# Antibody Fv substitutions against an Acetobacteraceae UPF0235 protein

An arginine on the first strand of the target stands out at this site, lying within reach of both chains of the starting antibody Fv. The target is the UPF0235 protein SAMN02745775_101236 from Acetobacteraceae. All structures and binding outcomes here are computed, and none is measured.

Target sequence: MNPPWRLRVDGVDLAVKAQPRAKRPAVGGLSPDGAAIRVAVAEVAEDGRANRAIGQALARVLGVAPSAVGLLQGGGSRQKVFRIAGDPAELVPKLEKLIA

Starting Fv: VH: EVQLVESGAEVKKPGASVKVSCKASGYTFTISAIHWVRQAPGQRLEWMGWILPNNGKTKYSQKFQDRVTITRDTSASTAYMELSSLRSEDTAIYYCARLDISYFGSSSFPSVDAKDYWGQGTLVTVSS VL: QSALTQPASVSGSPGQSITISCTGTSSDVGNLEYVSWFQQHPGKAPKLMLYDVSKRPSGVSSRFSGSKSGNTASLTISGLQAEDEADYYCSSVTSNNYVVFGGGTKLTVL

The two are predicted to dock like this:
């Protein structure tokens, strides 16, 4: 299994497939190629609005403050990487549930 | 520009404590741990521990866990390392650092650039 | 003894290639899948040269390359230059998420 994340001593880097303008916002499930977690947000993909909404959605489902989640790369792409500060031992079980 | 600026050099007597500060700028302080690494003259780098600024959680190396306390003040974007019960062997340069250290990931994970940022180092001299 | 063992020193002449090794001496450091390498000049803070065994941060010369085989990681510097003279440290993470550094290798040029 190739999970869509990389573990750091101080957090997790998470590969995200973004779906802006979604009718039903959601976090979870793998992209078709298995390389990313799908994140759907209602916000449009402009001026960083979708990126901020994705970060907030990730923070909520992972139980961390929004300031602990940041966009690392892929700002103008549906293929993104987010960095989540926190203990991987606490974050990974939650991430595993999101792709199960 | 990301910067980590440490407090000035200290001279201490055995048995005292020292508290070194590390002020961060140029990034969101809460997104990354601040690590503390020391280096005695002519010696190897020694990892002392880290703090996650967003929640204050710490991890200390076993060598230092009985004497080190790492804290932070998020409103000042500053981390602190306090080392107690000082001995002459504690004479060293103390660095704070923002490090990008991984230990797990798929080969298919996207390539992500890594950057390290170090304070200028704080010399602590412990002499009788 | 450190969990990561490096030779104390290596030397080479300008233009040559040199290799610095880093060997994991316990199962606690695994098989070094995520080794980093730091360069440190005298009086300066360390600087990251390689991460994830072989990846270079932006701005690091392609003369620096990394590899591993089993429990040994290697840093190779090609086209050796005088400014490469420095101390080099490998670093990895234990199973308990402690950061460890190797003992360091002093590289002497000529």
């Amino acid at each position: 299994m190739n999970p869509p994340w990389r573990l750091r001593v101080d957090g997790v880097d998470l590969a995200v497939k973004a779906q802006p303008r979604a009718k039903r916002p959601a976090v979870g499930g793998l992209s078709p190629d298995g390389a990313a977690i799908r994140v759907a947000v209602a916000e449009v993909a402009e001026d960083g609005r979708a990126n901020r909404a994705i970060g907030q959605a990730l923070a909520r489902v992972l139980g961390v403050a929004p300031s602990a989640v940041g966009l690392l790369q892929g700002g103008g792409s549906r293929q993104k990487v987010f960095r989540i500060a926190g203990d991987p031992a606490e974050l990974v079980p939650k991430l595993e549930k999101l792709i199960a | 520009e990301v910067q980590l600026v440490e407090s000035g050099a200290e001279v201490k007597k055995p048995g005292a404590s020292v508290k070194v500060s590390c002020k961060a700028s140029g990034y969101t302080f809460t997104i990354s741990a601040i690590h503390w690494v020391r280096q005695a003259p002519g010696q190897r780098l020694e990892w002392m521990g880290w703090i996650l600024p967003n929640n204050g959680k710490t991890k200390y190396s076993q060598k230092f866990q009985d004497r080190v306390t790492i804290t932070r003040d998020t409103s000042a974007s500053t981390a602190y390392m306090e080392l107690s019960s000082l001995r002459s062997e504690d004479t060293a340069i103390y660095y704070c650092a923002r490090l990008d250290i991984s230990y797990f990931g798929s080969s298919s994970f996207p390539s992500v650039d890594a950057k390290d940022y170090w304070g200028q180092g704080t010399l602590v001299t412990v002499s009788s | 003894q450190s969990a990561l063992t490096q030779p104390a020193s290596v030397s080479g002449s300008p233009g040559q290639s040199i290799t610095i090794s880093c060997t994991g001496t316990s199962s606690d450091v695994g098989n070094l899948e995520y080794v980093s390498w730091f360069q440190q000049h005298p009086g300066k803070a360390p600087k990251l040269m390689l991460y994830d065994v072989s990846k270079r941060p932006s701005g690091v010369s392609s003369r620096f390359s990394g590899s591993k085989s089993g429990n040994t990681a290697s840093l190779t510097i090609s086209g050796l230059q005088a400014e490469d003279e420095a101390d080099y440290y490998c670093s990895s993470v234990t199973s308990n998420n402690y950061v460890v550094f190797g003992g360091g290798t002093k590289l002497t040029v000529l």

Numbering runs sequentially along each chain and follows no antibody scheme. That arginine, target Arg6, shares its strand with Leu7 and Arg8, which lead into a loop at Val9 and Asp10. Heavy-chain CDR-H3 runs along this stretch, while CDR-H1 reaches target Ala68 and Arg83. Each variant is built on, and compared with, the best design so far, called the incumbent.

Variant 1. Light-chain Asn97Arg replaces a CDR-L3 residue that has no stable contact with the target. The variant ranks better and becomes the incumbent. The arginine forms a salt bridge with target Asp87, while heavy-chain Phe104 loses contact with target Pro3. The gain probably comes from a long, positive side chain reaching an acidic loop that asparagine leaves unengaged.

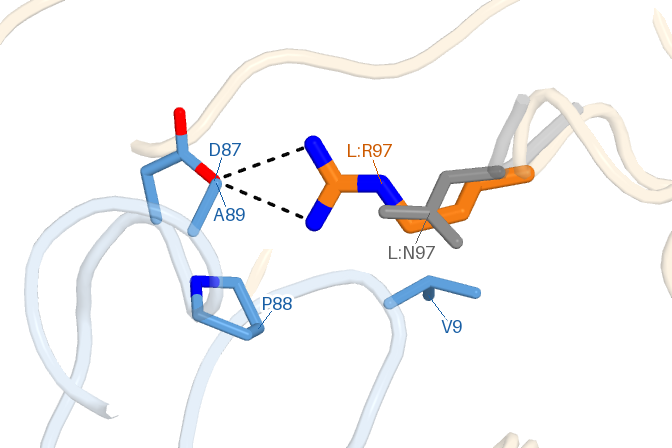
Light-chain Asn97Arg is shown near target Val9, Asp87, Pro88 and Ala89, with the old side chain gray, the new one orange and target residues blue. Each close-up shows one of several predicted models, with close polar atoms joined by dashes; the discussion ignores those that don't recur across predictions.

Variant 2. Heavy-chain Ala33His enlarges a CDR-H1 residue that rests against target Asp10 and hydrogen-bonds to it through the backbone. The result ranks far worse. Histidine keeps both interactions and also touches target Val9, so the contacts do not explain the drop. The ring may be too bulky for a position so close to the target loop.

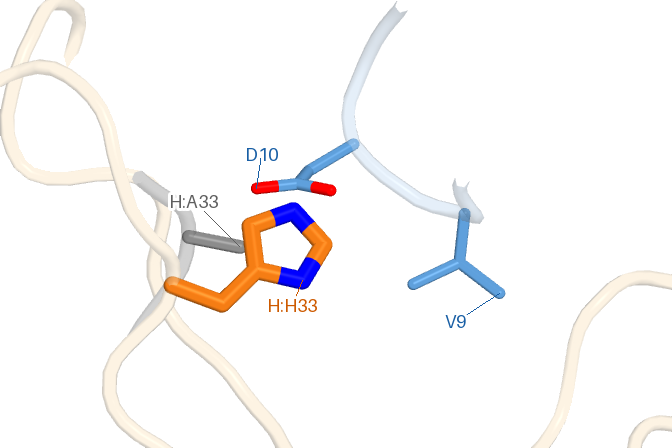
Heavy-chain Ala33His is shown beside target Val9 and Asp10.

Variant 3. Heavy-chain Ile31Leu alters the CDR-H1 side chain lying against target Ala68, Val69 and Arg83. The ranking is essentially unchanged, and the incumbent stays. Leucine keeps the first two contacts and trades Arg83 for target Gly70. This largely nonpolar patch seems to accept either isomer.

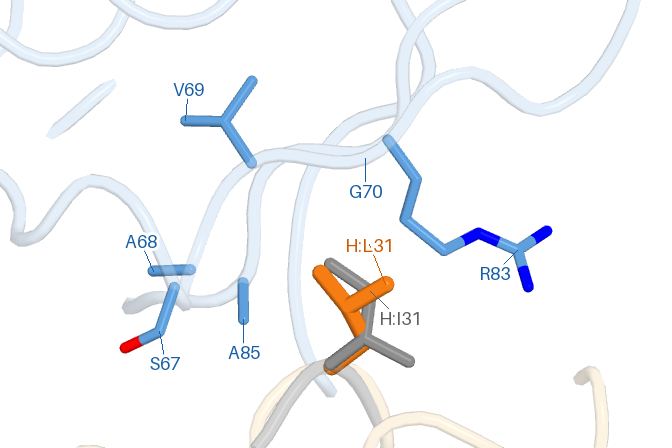
Heavy-chain Ile31Leu is shown with target Ala68, Val69, Gly70 and Arg83.

Variant 4. The substitutions are heavy-chain Ile31Leu/Ser32Ala/Ser102Pro/Tyr103Phe. Beyond position 31, Ser32 grazes target Arg8 and Asp10, Ser102 hydrogen-bonds to target Arg6, and Tyr103 lies across target Leu7, Arg8, Val9 and Pro88, with a backbone bond to Leu7. Together they rank worse. Proline touches Arg6 without the hydrogen bond, and phenylalanine keeps the backbone bond but loses its packing with Leu7 and Pro88. Since Ile31Leu alone is neutral, the two lost CDR-H3 hydroxyls are plausible causes, though neither is tested separately.

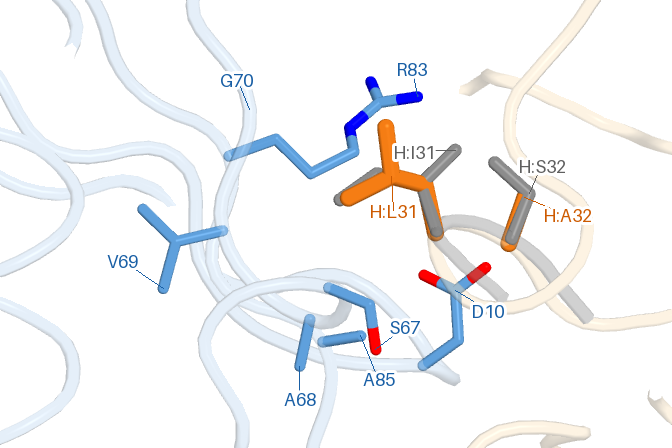
Heavy-chain Ile31Leu/Ser32Ala is shown near target Asp10, Ala68, Val69, Gly70 and Arg83.

Variant 5. Heavy-chain Ala33Arg/Val112His accompanies light-chain Asp52Gln/Arg97Val. In that order, the old residues meet target Asp10, touch Val81, and form salt bridges with Arg6 and Asp87. This variant ranks far worse. The complex cannot be modelled reliably, so no new contacts can be described. Removing two salt-bridging charges while enlarging position 33 offers several possible causes.

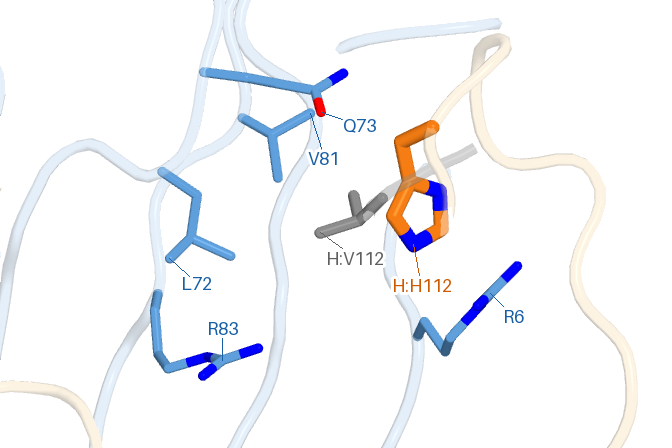
Heavy-chain Val112His is shown with target Leu72, Gln73, Val81 and Arg83.

Variant 6. Heavy-chain Ile31Glu/His35Met/Asn54Phe/Gly105Phe spans all three heavy-chain CDRs. Ile31 and Asn54 both touch target Ala68, while His35 brushes target Val9 and Gly105 brushes target Trp5 and Arg6. The set ranks far worse, again without a dependable binding arrangement. A charge on the nonpolar patch or crowding by the two new rings could be responsible.

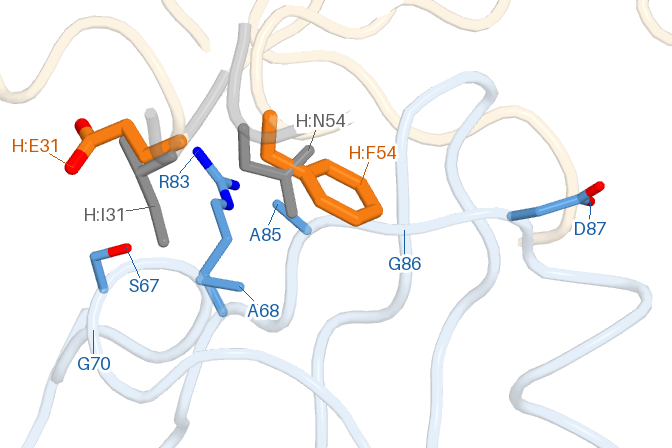
Heavy-chain Ile31Glu/Asn54Phe is shown near target Ser67, Ala68, Gly70, Arg83 and Ala85.

Variant 7. Heavy-chain Ser32Lys/Ser106Asp joins light-chain Val93Ile/Arg97Lys. Ser32 has only marginal contacts, Ser106 hydrogen-bonds to target Asn2, Val93 touches target Val9, and Arg97 pairs with target Asp87. The combination ranks worse. Both light-chain replacements keep their contacts, and Asp106 gains a salt bridge with target Arg6. Lys32, however, puts a positive charge beside target Arg83, whose salt bridge with heavy-chain Asp100 disappears. That charge conflict may outweigh the new pairing.

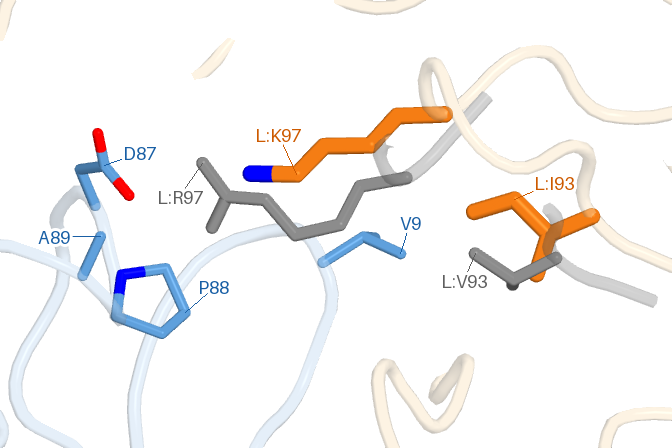
Light-chain Val93Ile/Arg97Lys is shown with target Val9, Asp87, Pro88 and Ala89.

Variant 8. In heavy-chain Ser32Gly/Leu52Phe/Ile101Pro/Phe109Leu, Ser32 is again the marginal contact, and Leu52 touches target Ala85 and Gly86. Ile101 rests on target Val9 and pairs backbones with it, while Phe109 covers target Pro4 to Arg6, Asp13 to Ala15, and Val81. The variant ranks worse. Phe52 adds contact with target Asp10 and Leu109 retains much of its patch, but Pro101 loses its hold on the target, and CDR-H1 also sheds contacts. Proline has no backbone NH and restricts the loop's shape, which may disrupt the pairing with Val9.

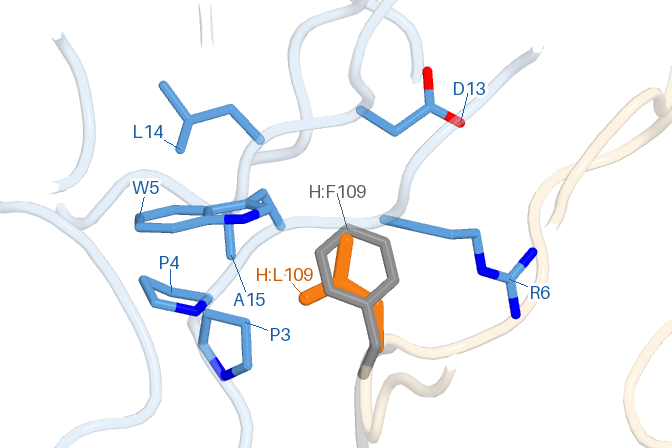
Heavy-chain Phe109Leu is shown against target Pro4, Trp5, Arg6, Asp13 and Ala15.

Variant 9. Heavy-chain Ile101Pro/Tyr103Phe/Phe109Leu comes with light-chain Val93Leu. Ile101 and Tyr103 provide backbone bonds to target Val9 and Leu7, Phe109 covers its broad patch, and Val93 touches Val9. The design ranks far worse. Leu109 and light-chain Leu93 stay in contact, but heavy-chain positions 101, 103 and 104 all lose their backbone bonds to the target. CDR-H3 appears to peel away from the strand, although no single substitution can be blamed.

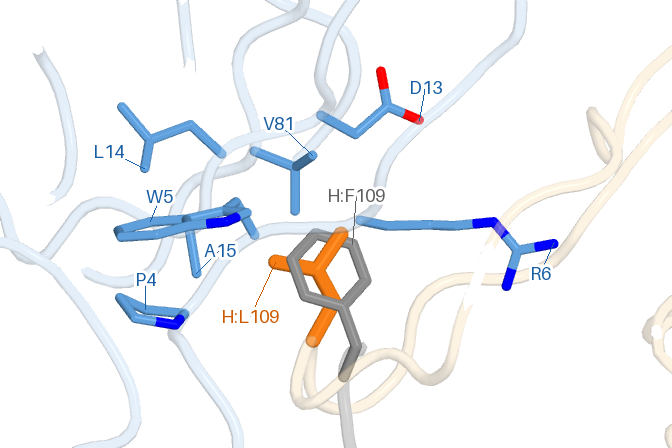
Heavy-chain Phe109Leu is shown with target Trp5, Arg6, Asp13, Leu14 and Ala15.

Variant 10. The substitutions are heavy-chain Ile31Leu/Ser32Tyr/Asn54Thr/Phe104Glu. Ile31 and Asn54 share target Ala68, Ser32 skims target Arg8 and Asp10, and Phe104 touches target Leu7 and pairs backbones with it. This set ranks better, and all four substitutions enter the incumbent. Leu31 spans target Ala68, Val69, Gly70 and Arg83, while Thr54 and Glu104 keep their predecessors' contacts. Tyr32 lies against Arg83, and heavy-chain Arg98 no longer sits near that like charge. An aromatic ring suits arginine's flat, charged tip, and glutamate may suit the nearby basic strand, but credit belongs to the set.

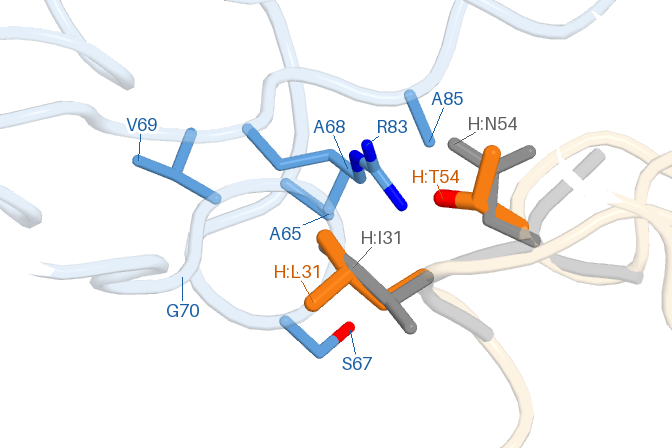
Heavy-chain Ile31Leu/Asn54Thr is shown near target Ser67, Ala68, Val69, Gly70 and Arg83.

Variant 11. Heavy-chain Val112Leu lengthens a CDR-H3 side chain that touches target Leu72 and Val81. It ranks about level with the incumbent and is not kept. Leucine holds Val81 and exchanges Leu72 for target Asp13 and Gln73, apparently an even trade.

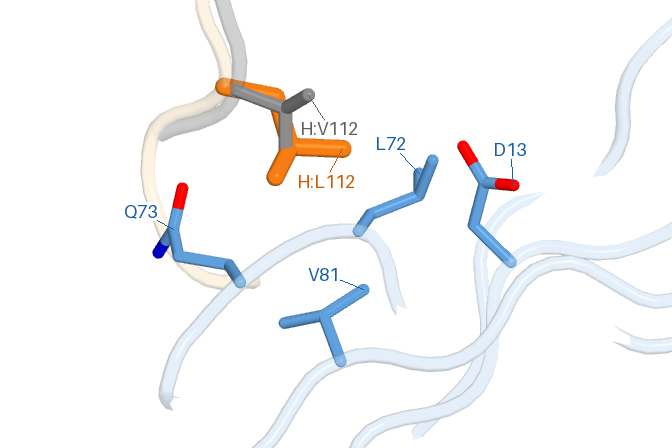
Heavy-chain Val112Leu is shown with target Asp13, Leu72, Gln73 and Val81.

Variant 12. Heavy-chain Leu31Phe/Asp100Arg is combined with light-chain Lys55Glu/Val93Ile. Leu31 covers the patch around target Ala68, Asp100 bridges target Arg8 and Arg83, Lys55 sits near the like charge of target Arg6, and Val93 touches target Val9. The outcome ranks far worse. Arg100 finds target Asp13 but gives up both original salt bridges and faces Arg8, making this charge reversal the likeliest cause. Heavy-chain Thr30 also loses target Ser67, while light-chain Glu55 finds no partner and Ile93 only grazes Val9.

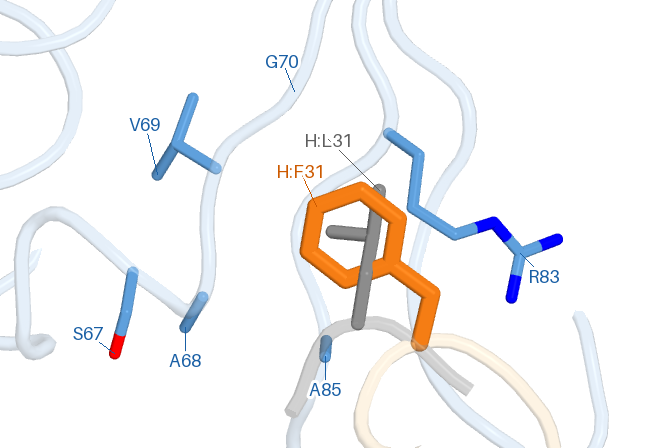
Heavy-chain Leu31Phe is shown beside target Ser67, Ala68, Gly70 and Arg83.

Variant 13. Heavy-chain Thr54Ala/Ser102Asp/Ser106Asp accompanies light-chain Tyr34Trp. In that order, the old residues touch target Ala68, hydrogen-bond to Arg6, touch Asn2 and brush Arg6. These changes rank far worse. Asp102 pairs with target Arg8 instead of Arg6 and approaches the like charge of target Asp10, while Asp106 has no stable partner. Heavy-chain Ile101 loses its backbone bond to target Val9, and Asp100 its bridge to target Arg83. The added acids may pull CDR-H3 out of alignment.

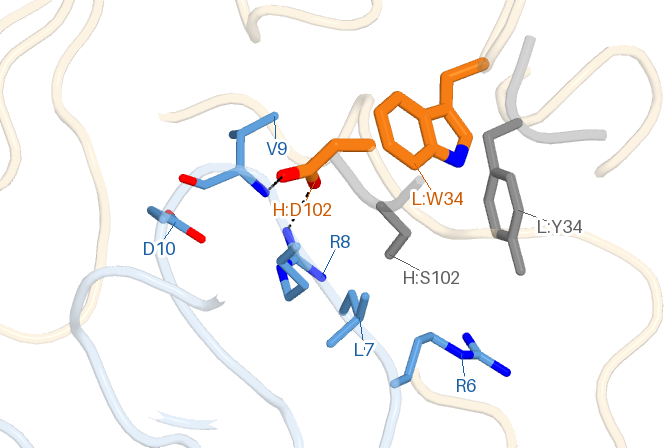
Heavy-chain Ser102Asp and light-chain Tyr34Trp are shown along target Arg6 to Asp10.

Variant 14. Heavy-chain Thr30Arg/Ala33Pro/Phe109Thr joins light-chain Lys55Arg. Thr30 hydrogen-bonds to the backbone of target Ser67, Ala33 bonds to target Asp10, Phe109 covers its broad patch, and Lys55 lies near target Arg6. The variant ranks far worse. Arg30 keeps its hydrogen bond and Arg55 keeps the like-charge approach, but Pro33 loses the backbone bond and Thr109 touches only target Pro4. Heavy-chain Leu31 also loses most of its contacts, suggesting that a disturbed CDR-H1 contributes to the drop.

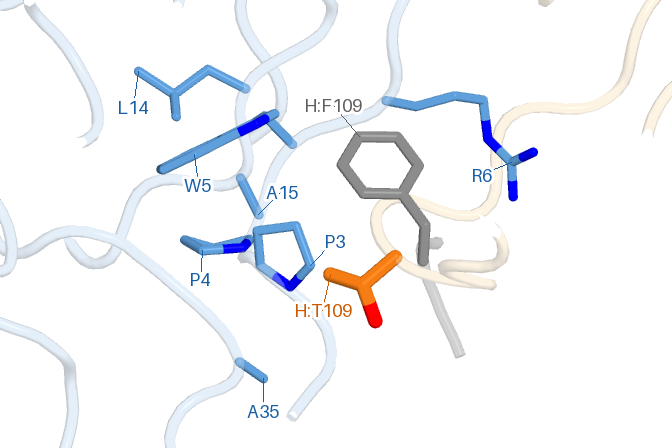
Heavy-chain Phe109Thr is shown near target Pro4, Trp5, Arg6, Leu14 and Ala15.

Variant 15. Heavy-chain Phe109Gly removes the ring that covers target Pro4 to Arg6, Asp13 to Ala15, and Val81. The ranking hardly moves, and the incumbent stays. Glycine makes only glancing contact, and heavy-chain Glu104 loses target Leu7. Meanwhile, heavy-chain Ser108 reaches target Asn2 and Pro3, and Pro110 meets target Trp5. The loop seems to compensate by rearranging, so losing the ring is unlikely by itself to explain variants 8, 9 and 14.

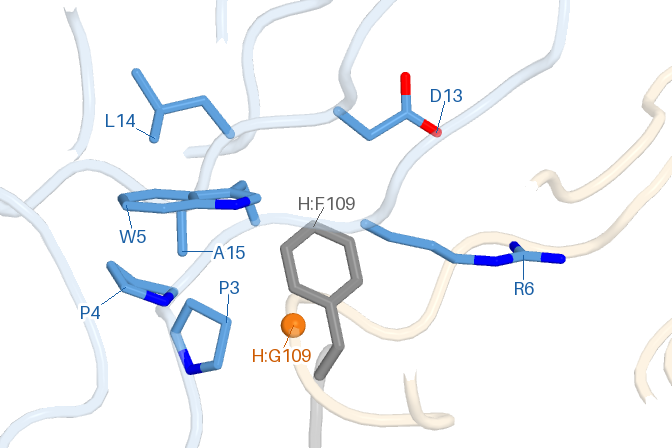
Heavy-chain Phe109Gly is shown with target Pro3, Pro4, Trp5 and Arg6.

The best design is variant 10, carrying light-chain Asn97Arg and heavy-chain Ile31Leu/Ser32Tyr/Asn54Thr/Phe104Glu. It ranks far better than the start, and its interface is predicted with confidence.

Final Fv: VH: EVQLVESGAEVKKPGASVKVSCKASGYTFTLYAIHWVRQAPGQRLEWMGWILPTNGKTKYSQKFQDRVTITRDTSASTAYMELSSLRSEDTAIYYCARLDISYEGSSSFPSVDAKDYWGQGTLVTVSS VL: QSALTQPASVSGSPGQSITISCTGTSSDVGNLEYVSWFQQHPGKAPKLMLYDVSKRPSGVSSRFSGSKSGNTASLTISGLQAEDEADYYCSSVTSNRYVVFGGGTKLTVL

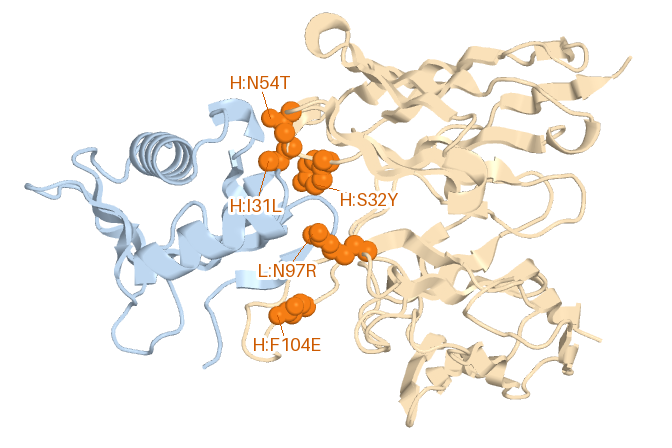
The final complex is shown with the target pale blue, the binder pale orange and the side chains that differ from the start as orange spheres.

The predictions favor a CDR-H3 that pairs backbones with target Leu7 and Val9 through heavy-chain Tyr103 and Ile101, with Ser102 hydrogen-bonding to target Arg6. They also favor matched charges: heavy-chain Asp100 at target Arg8 and Arg83, light-chain Asp52 at target Arg6, and light-chain Arg97 at target Asp87. Of these, only the last is supported by a lone substitution.

In heavy-chain CDR-H1, the preferred pattern is isoleucine or leucine at 31 and a small alanine at 33, with tyrosine at 32 favored as part of a set. Heavy-chain 112 accepts valine or leucine, and 109 tolerates glycine despite phenylalanine's broad contact. The predictions argue against bulk at heavy-chain 33. Less firmly, because the evidence comes from grouped substitutions, they argue against proline at heavy-chain 33, 101 or 102, aspartate at 102, and new positive charges beside target Arg8 or Arg83.